# Mutating a minibinder against a transglycosylase SLT domain

The target was a transglycosylase SLT domain-containing protein from Pseudomonadota: MPINATQLRTLVVKPVLAALGLPAPDVAENLIMGTAAHESHLGDYIEQVGGGPALGIFQMEPATLHDCYENYLDYRADLKAKVDGFLAAQPAQSDGTPDKDAQLATNLAYATALCRIRYYRAPTAMPTDPNDVNGLAAYWKQYYNTPQGAGTVEQFVADYNRYLGS

The starting design was an 80-residue minibinder: DKEEEVEKIVEKVFELFFEKDKNGKYKAKKKISLKELKKEVFETGYAAFDELEDEEMQYIFKRIFEKEVKEALKDVKKQQ

The two are predicted to dock like this:
Amino acid sequence: MPINATQLRTLVVKPVLAALGLPAPDVAENLIMGTAAHESHLGDYIEQVGGGPALGIFQMEPATLHDCYENYLDYRADLKAKVDGFLAAQPAQSDGTPDKDAQLATNLAYATALCRIRYYRAPTAMPTDPNDVNGLAAYWKQYYNTPQGAGTVEQFVADYNRYLGS
Amino acid sequence: DKEEEVEKIVEKVFELFFEKDKNGKYKAKKKISLKELKKEVFETGYAAFDELEDEEMQYIFKRIFEKEVKEALKDVKKQQ
């Protein structure tokens, strides 16, 4: 059963974006909602279908999460503190620190923050119109799925309309 | 133009940590581990990024900086 789109948007995505304070929150909100709609059908699954490594409603791989820290957040202390502020005490690693990989699946707010960081690292602006679904799909294809990934702009648009449709 | 301004900013950051050898390849100015060099370069670069107020310059910085750092660190790694 998918997560209720209005509840995900209002209770998770909007508050996380407000806390991060990054540019263009209206566009980022719709891009992130569309990413959840396409990647997991708004949470119909939180593990990768077929047994791959992707986790959570945004289907982020642990390798991508680690890259976000090792090549970005570890050198952006104020932003890292905001992102890490979403971590829960559990699930934890054996040393008692939060299990960030597991929390991609279990912690909607943390997963949302990481999805936003991945897009924020992109070297081009998001579309200016928050309702430009084709522009959002192209941006997702370029910077989230990547040109080599199996997903298509058309699939993103279809999922966006199906799960988030007005 | 804004691209030239950002290129100068990135160049100033790089001059703190790198010099070029006779073949035009980057080398570290001092003896330093690759891990610590990467940390200092990224921290200094993103401090400069945070001082940019112009969004277009911010996007130009994102486009240029990571590519140049990766190239410089690759050059340094090959020489060590």

The site spanned two stretches of the target. Along the first, the binder's helix 2 set Lys39, Phe42 and Glu43 against Tyr75, Tyr46 against Tyr72 and Arg76, and Phe49 against Arg76. Binder Lys38 hydrogen-bonded to Asn71, and Asp50 formed a salt bridge with Arg76. Along the second, helix 3 laid Tyr59 on the target's Pro123, Thr124 and Ala125, while Lys62 touched Pro123 and hydrogen-bonded to the backbone of Tyr120.

All structures and outcomes here were computed, and none was tested experimentally. Each variant was compared with the baseline, the best design up to that point.

## p.Arg63Ala

With p.Arg63Ala, the binder was predicted to hold the target far more tightly, and this variant became the baseline. Both side chains only grazed target Pro123 from helix 3. The gains came on helix 2, where Lys38 and Tyr46 now leaned on target Tyr75 and Lys38 hydrogen-bonded to the backbone of target Glu70. Removing a long, charged side chain may have let the binder settle better.

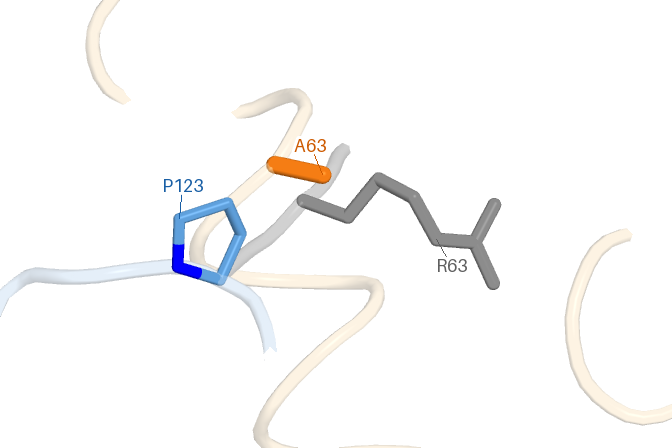
p.Arg63Ala beside target Pro123, with the old side chain gray, the new one orange and target residues blue. In every panel, a dashed line is a polar contact in that particular model; the discussion ignores those that don't recur across predictions.

## p.Tyr59Asn

For p.Tyr59Asn, the predicted result was a tie with the baseline, which stayed. The smaller asparagine kept target Pro123 and Thr124 but missed Ala125, and binder Tyr46 lost touch with Tyr75. An aromatic ring seemed dispensable against this loop.

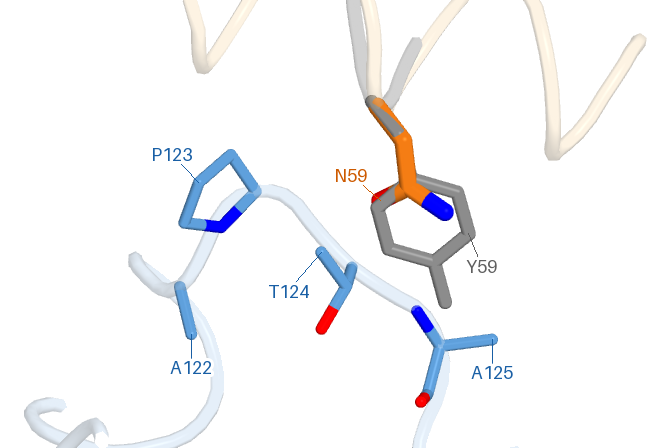
p.Tyr59Asn with target Ala122, Pro123, Thr124 and Ala125.

## p.Glu66Asn

The p.Glu66Asn binder was predicted to bind more weakly and was set aside. On helix 3, glutamate had formed a salt bridge with target Arg121, despite lying near the like-charged Asp67. Neutral asparagine only brushed Arg121, and binder Lys70 lost its salt bridge to Asp67 and its contact with Asn71. Losing the negative charge may have been the cost.

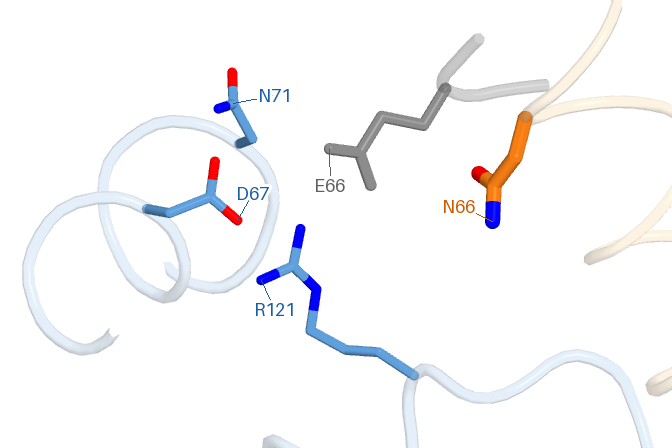
p.Glu66Asn with target Asp67, Asn71 and Arg121.

## p.Asp50Trp

The complex carrying p.Asp50Trp was modelled as far less tightly bound, so the baseline stood. Aspartate had paired with target Arg76, whereas the tryptophan variant could not be placed reliably. A bulky, neutral ring was probably a poor substitute for a small charged partner.

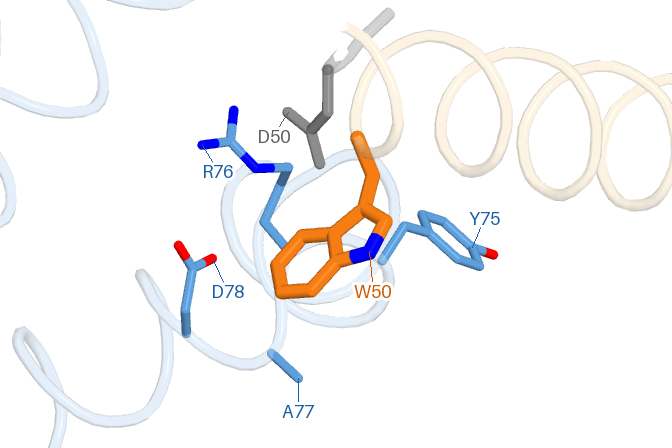
p.Asp50Trp with target Tyr75, Arg76, Ala77 and Asp78.

## p.Phe18Leu, p.Phe42Leu and p.Tyr59Asn

Once p.Phe18Leu, p.Phe42Leu and p.Tyr59Asn were introduced together, the predicted interaction strengthened, and all three were carried forward. Position 18, on strand 1, had no lasting target contact either way. Leu42 rested on target Tyr75 as phenylalanine had, and Asn59 again touched Pro123 and Thr124.

Binder Glu66 no longer sat near target Asp67, perhaps easing repulsion, but the binder's Lys70 lost its bridge to Asp67 and Tyr46 lost Tyr75. Since p.Tyr59Asn alone had been neutral, at least one leucine probably contributed, though neither was isolated.

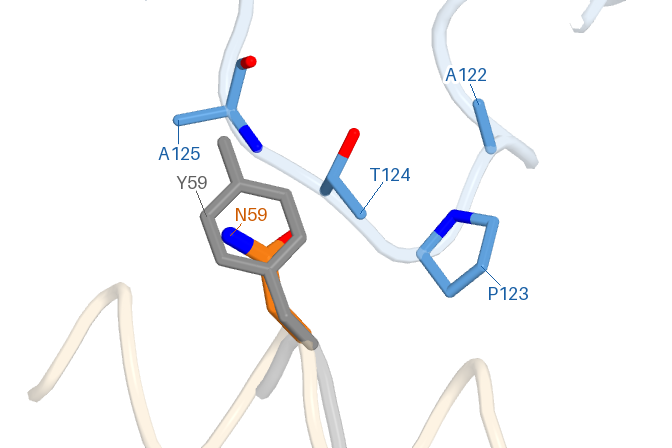
p.Tyr59Asn with target Ala122, Pro123, Thr124 and Ala125.

## p.Glu55Phe

Adopting p.Glu55Phe was expected to loosen the hold on the target, so it was dropped. Glutamate, on helix 3, had only skimmed target Ala125, and phenylalanine found no consistent partner. So small a change in contact did not explain the decline.

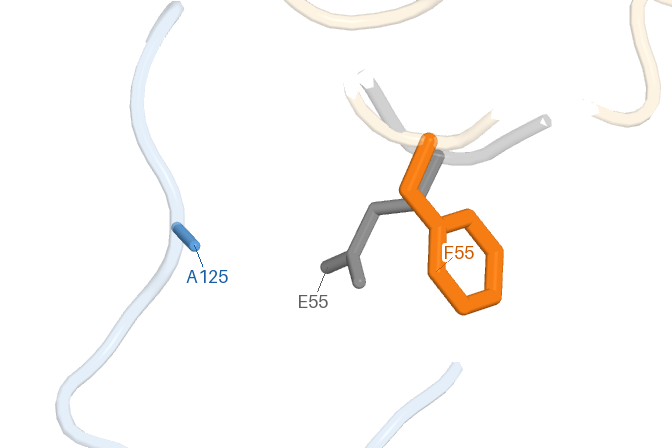
p.Glu55Phe near target Ala125.

## p.Phe49Gln

Against the baseline, p.Phe49Gln came out far worse in the prediction and was not kept. Phenylalanine had lain against target Arg76, but the binder now docked differently, with glutamine hydrogen-bonded to the backbone of Ala125. Aromatic rings pair well with arginine, and this one may have helped fix the original orientation.

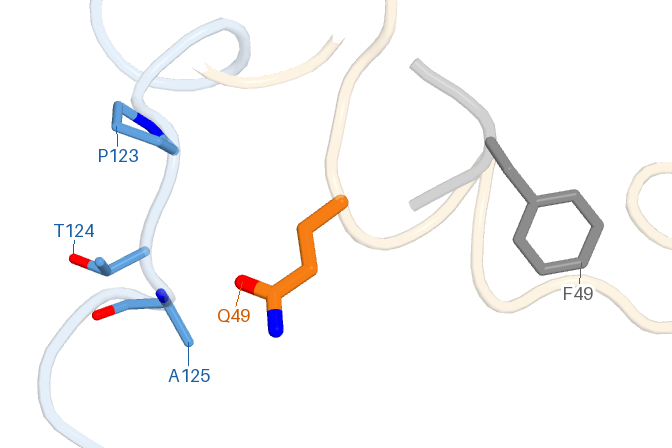
p.Phe49Gln with target Pro123, Thr124 and Ala125, the old binder laid onto the new pose.

## p.Leu42Glu, p.Glu55Asp and p.Glu66Ile

The binder with p.Leu42Glu, p.Glu55Asp and p.Glu66Ile was predicted to bind far more weakly and was discarded. The old residues had respectively packed on target Tyr75, grazed Ala125 and bridged to Arg121. No dependable pose emerged for the new ones. Putting a charge against Tyr75 and removing one beside Arg121 were both plausible causes, but the effects could not be separated.

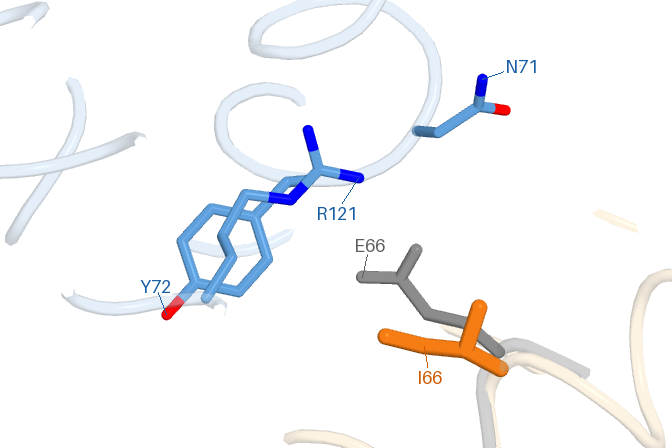
p.Glu66Ile with target Asn71, Tyr72 and Arg121, the variant laid onto the earlier design's pose.

## p.Tyr46Gln

The modelled p.Tyr46Gln complex was bound far less tightly, leaving the baseline in place. Tyrosine had spanned target Tyr72 and Arg76. The binder shifted to another pose, in which glutamine touched Pro123 and hydrogen-bonded to the backbone of Arg121. As at position 49, a flexible amide apparently could not replace a broad ring.

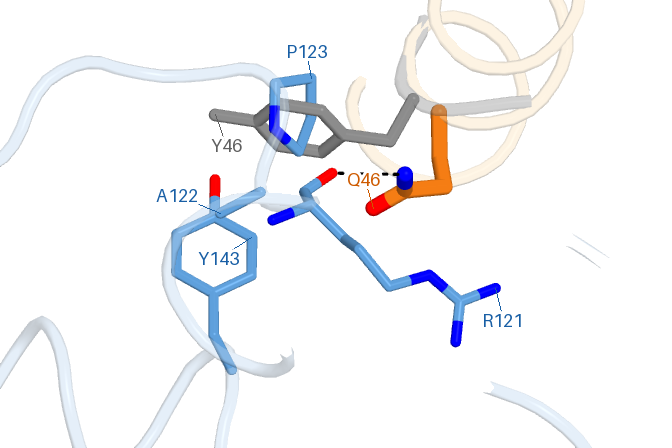
p.Tyr46Gln with target Arg121, Ala122, Pro123 and Tyr143, the old binder laid onto the new pose.

## p.Lys38Tyr

After p.Lys38Tyr, the predicted interaction persisted essentially unaltered, and lysine stayed. Tyrosine still hydrogen-bonded to target Asn71 and packed on Tyr75, giving up only the bond to the Glu70 backbone. Both side chains offer a nonpolar body with a polar tip, which may have mattered more than charge.

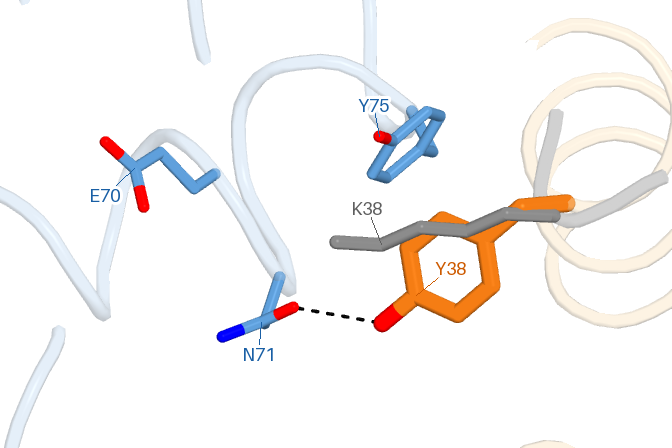
p.Lys38Tyr with target Glu70, Asn71 and Tyr75.

## p.Leu42Met

With p.Leu42Met, the target was expected to be held more tightly, making this the new baseline. Methionine lay against target Tyr75 as leucine had, while binder Lys38 lost its bond to the Glu70 backbone. These contacts did not account for the gain, though a flexible, sulfur-bearing chain may have fitted the ring better.

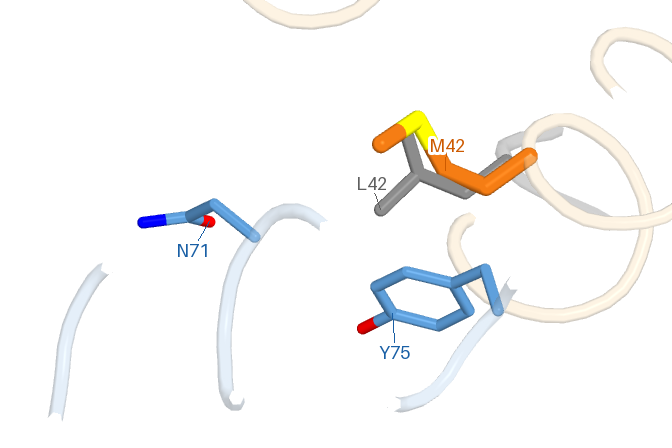
p.Leu42Met with target Asn71 and Tyr75.

## p.Glu71Lys

The prediction put p.Glu71Lys about level with the baseline, and it was not adopted. Neither residue made a steady target contact from this spot on helix 3, which probably explained why reversing the charge mattered little.

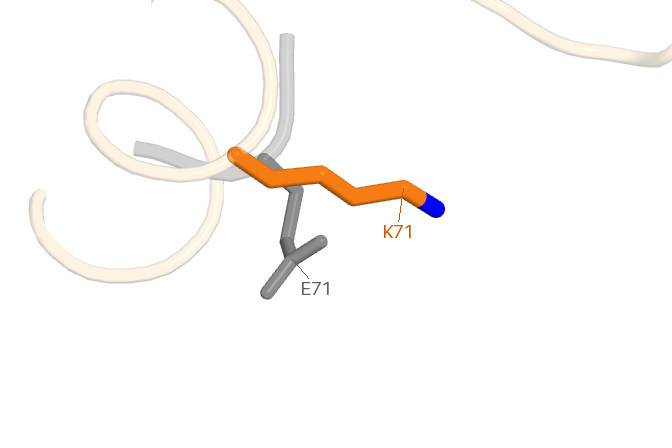
p.Glu71Lys, with no target residue close enough to be drawn.

## p.Lys70Phe

The p.Lys70Phe binder was predicted to bind about as strongly as the baseline, which was retained. The binder's Lys70 had already lost its target contacts, and phenylalanine established none, so the added ring seemed to have nothing to work on.

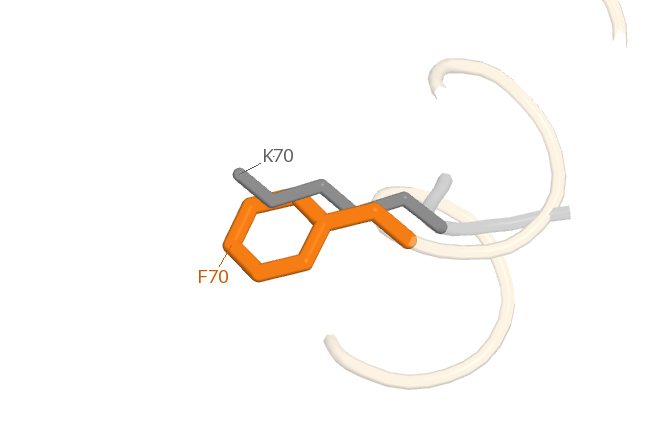
p.Lys70Phe, with no target residue close enough to be drawn.

## p.Lys38Arg, p.Phe49Trp and p.Lys62Ile

The complex combining p.Lys38Arg, p.Phe49Trp and p.Lys62Ile was computed to be far weaker, and none of these mutations was kept. Lys38 had engaged target Asn71 and Tyr75, Phe49 had covered Arg76, and Lys62 had packed on Tyr120 and Pro123. The variant had no trustworthy placement. Isoleucine could not supply Lys62's hydrogen bond to the Tyr120 backbone, and tryptophan may have crowded Arg76, but no single mutation could be blamed.

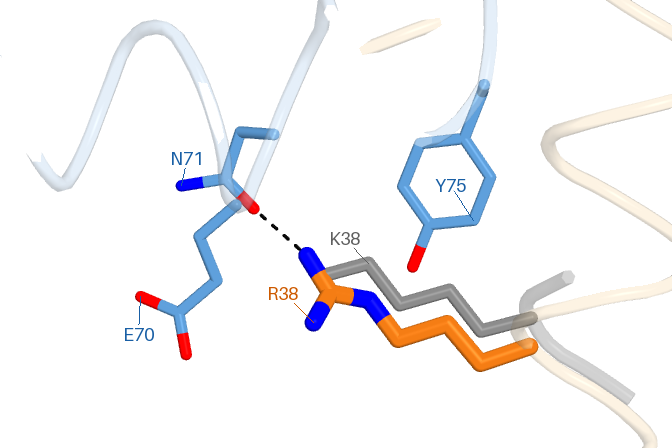
p.Lys38Arg with target Glu70, Asn71 and Tyr75.

## p.Glu66Asp

Once p.Glu66Asp was introduced, predicted binding stayed about the same, and glutamate remained. The shorter aspartate lost the salt bridge to target Arg121 and made no stable contact. Since neutral asparagine had done worse on an earlier baseline, a negative charge here may have counted for more than the direct bridge.

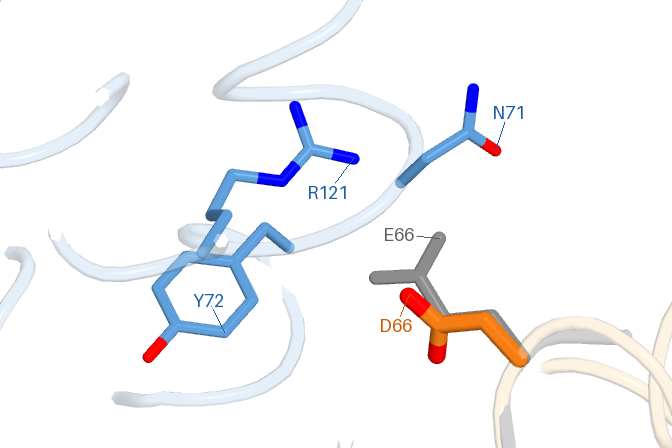
p.Glu66Asp with target Asn71, Tyr72 and Arg121.

## p.Lys39Arg

With p.Lys39Arg, the target was expected to be held about equally tightly, so the baseline was unchanged. Both long, positive side chains rested on target Tyr75, apparently doing the same job.

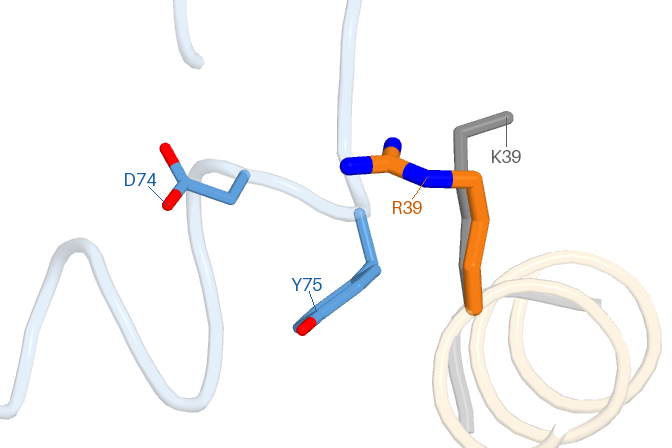
p.Lys39Arg with target Asp74 and Tyr75.

## The final design

The best design overall carried p.Phe18Leu, p.Phe42Met, p.Tyr59Asn and p.Arg63Ala: DKEEEVEKIVEKVFELFLEKDKNGKYKAKKKISLKELKKEVMETGYAAFDELEDEEMQNIFKAIFEKEVKEALKDVKKQQ

It was predicted to bind far better than the starting design, with a confidently modelled interface.

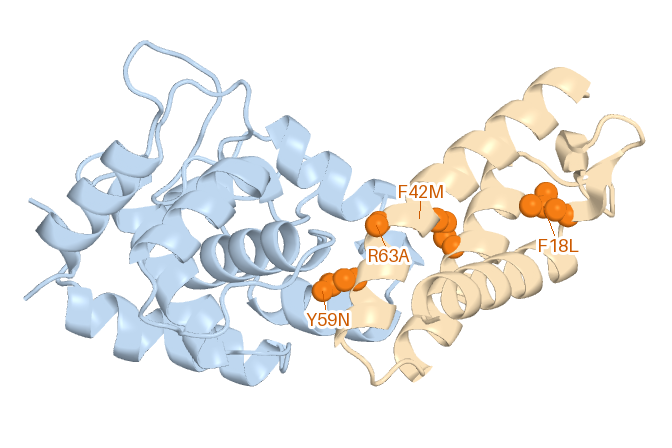
The final complex, with the target pale blue, the binder pale orange and side chains that differ from the start as orange spheres.

## What the target wanted

The predictions favored a binder anchored by helix 2, with aromatic Tyr46 and Phe49 against target Arg76 and acidic Asp50 pairing with it. Target Tyr75 was covered by the binder's positions 38, 39, 42 and 43. Position 42 suited a nonpolar side chain, with methionine preferred to leucine. Position 38 accepted lysine or tyrosine as a partner for target Asn71, and position 39 took lysine or arginine.

On helix 3, the predictions favored alanine over arginine at 63 and an acidic residue at 66, while asparagine sufficed at 59. Lys62 kept its bond to the target's Tyr120 backbone, though it was never tested alone, and binder positions 70 and 71 tolerated the swaps tried. The changes to avoid were glutamine at 46 or 49, tryptophan at 50, phenylalanine at 55 and asparagine at 66.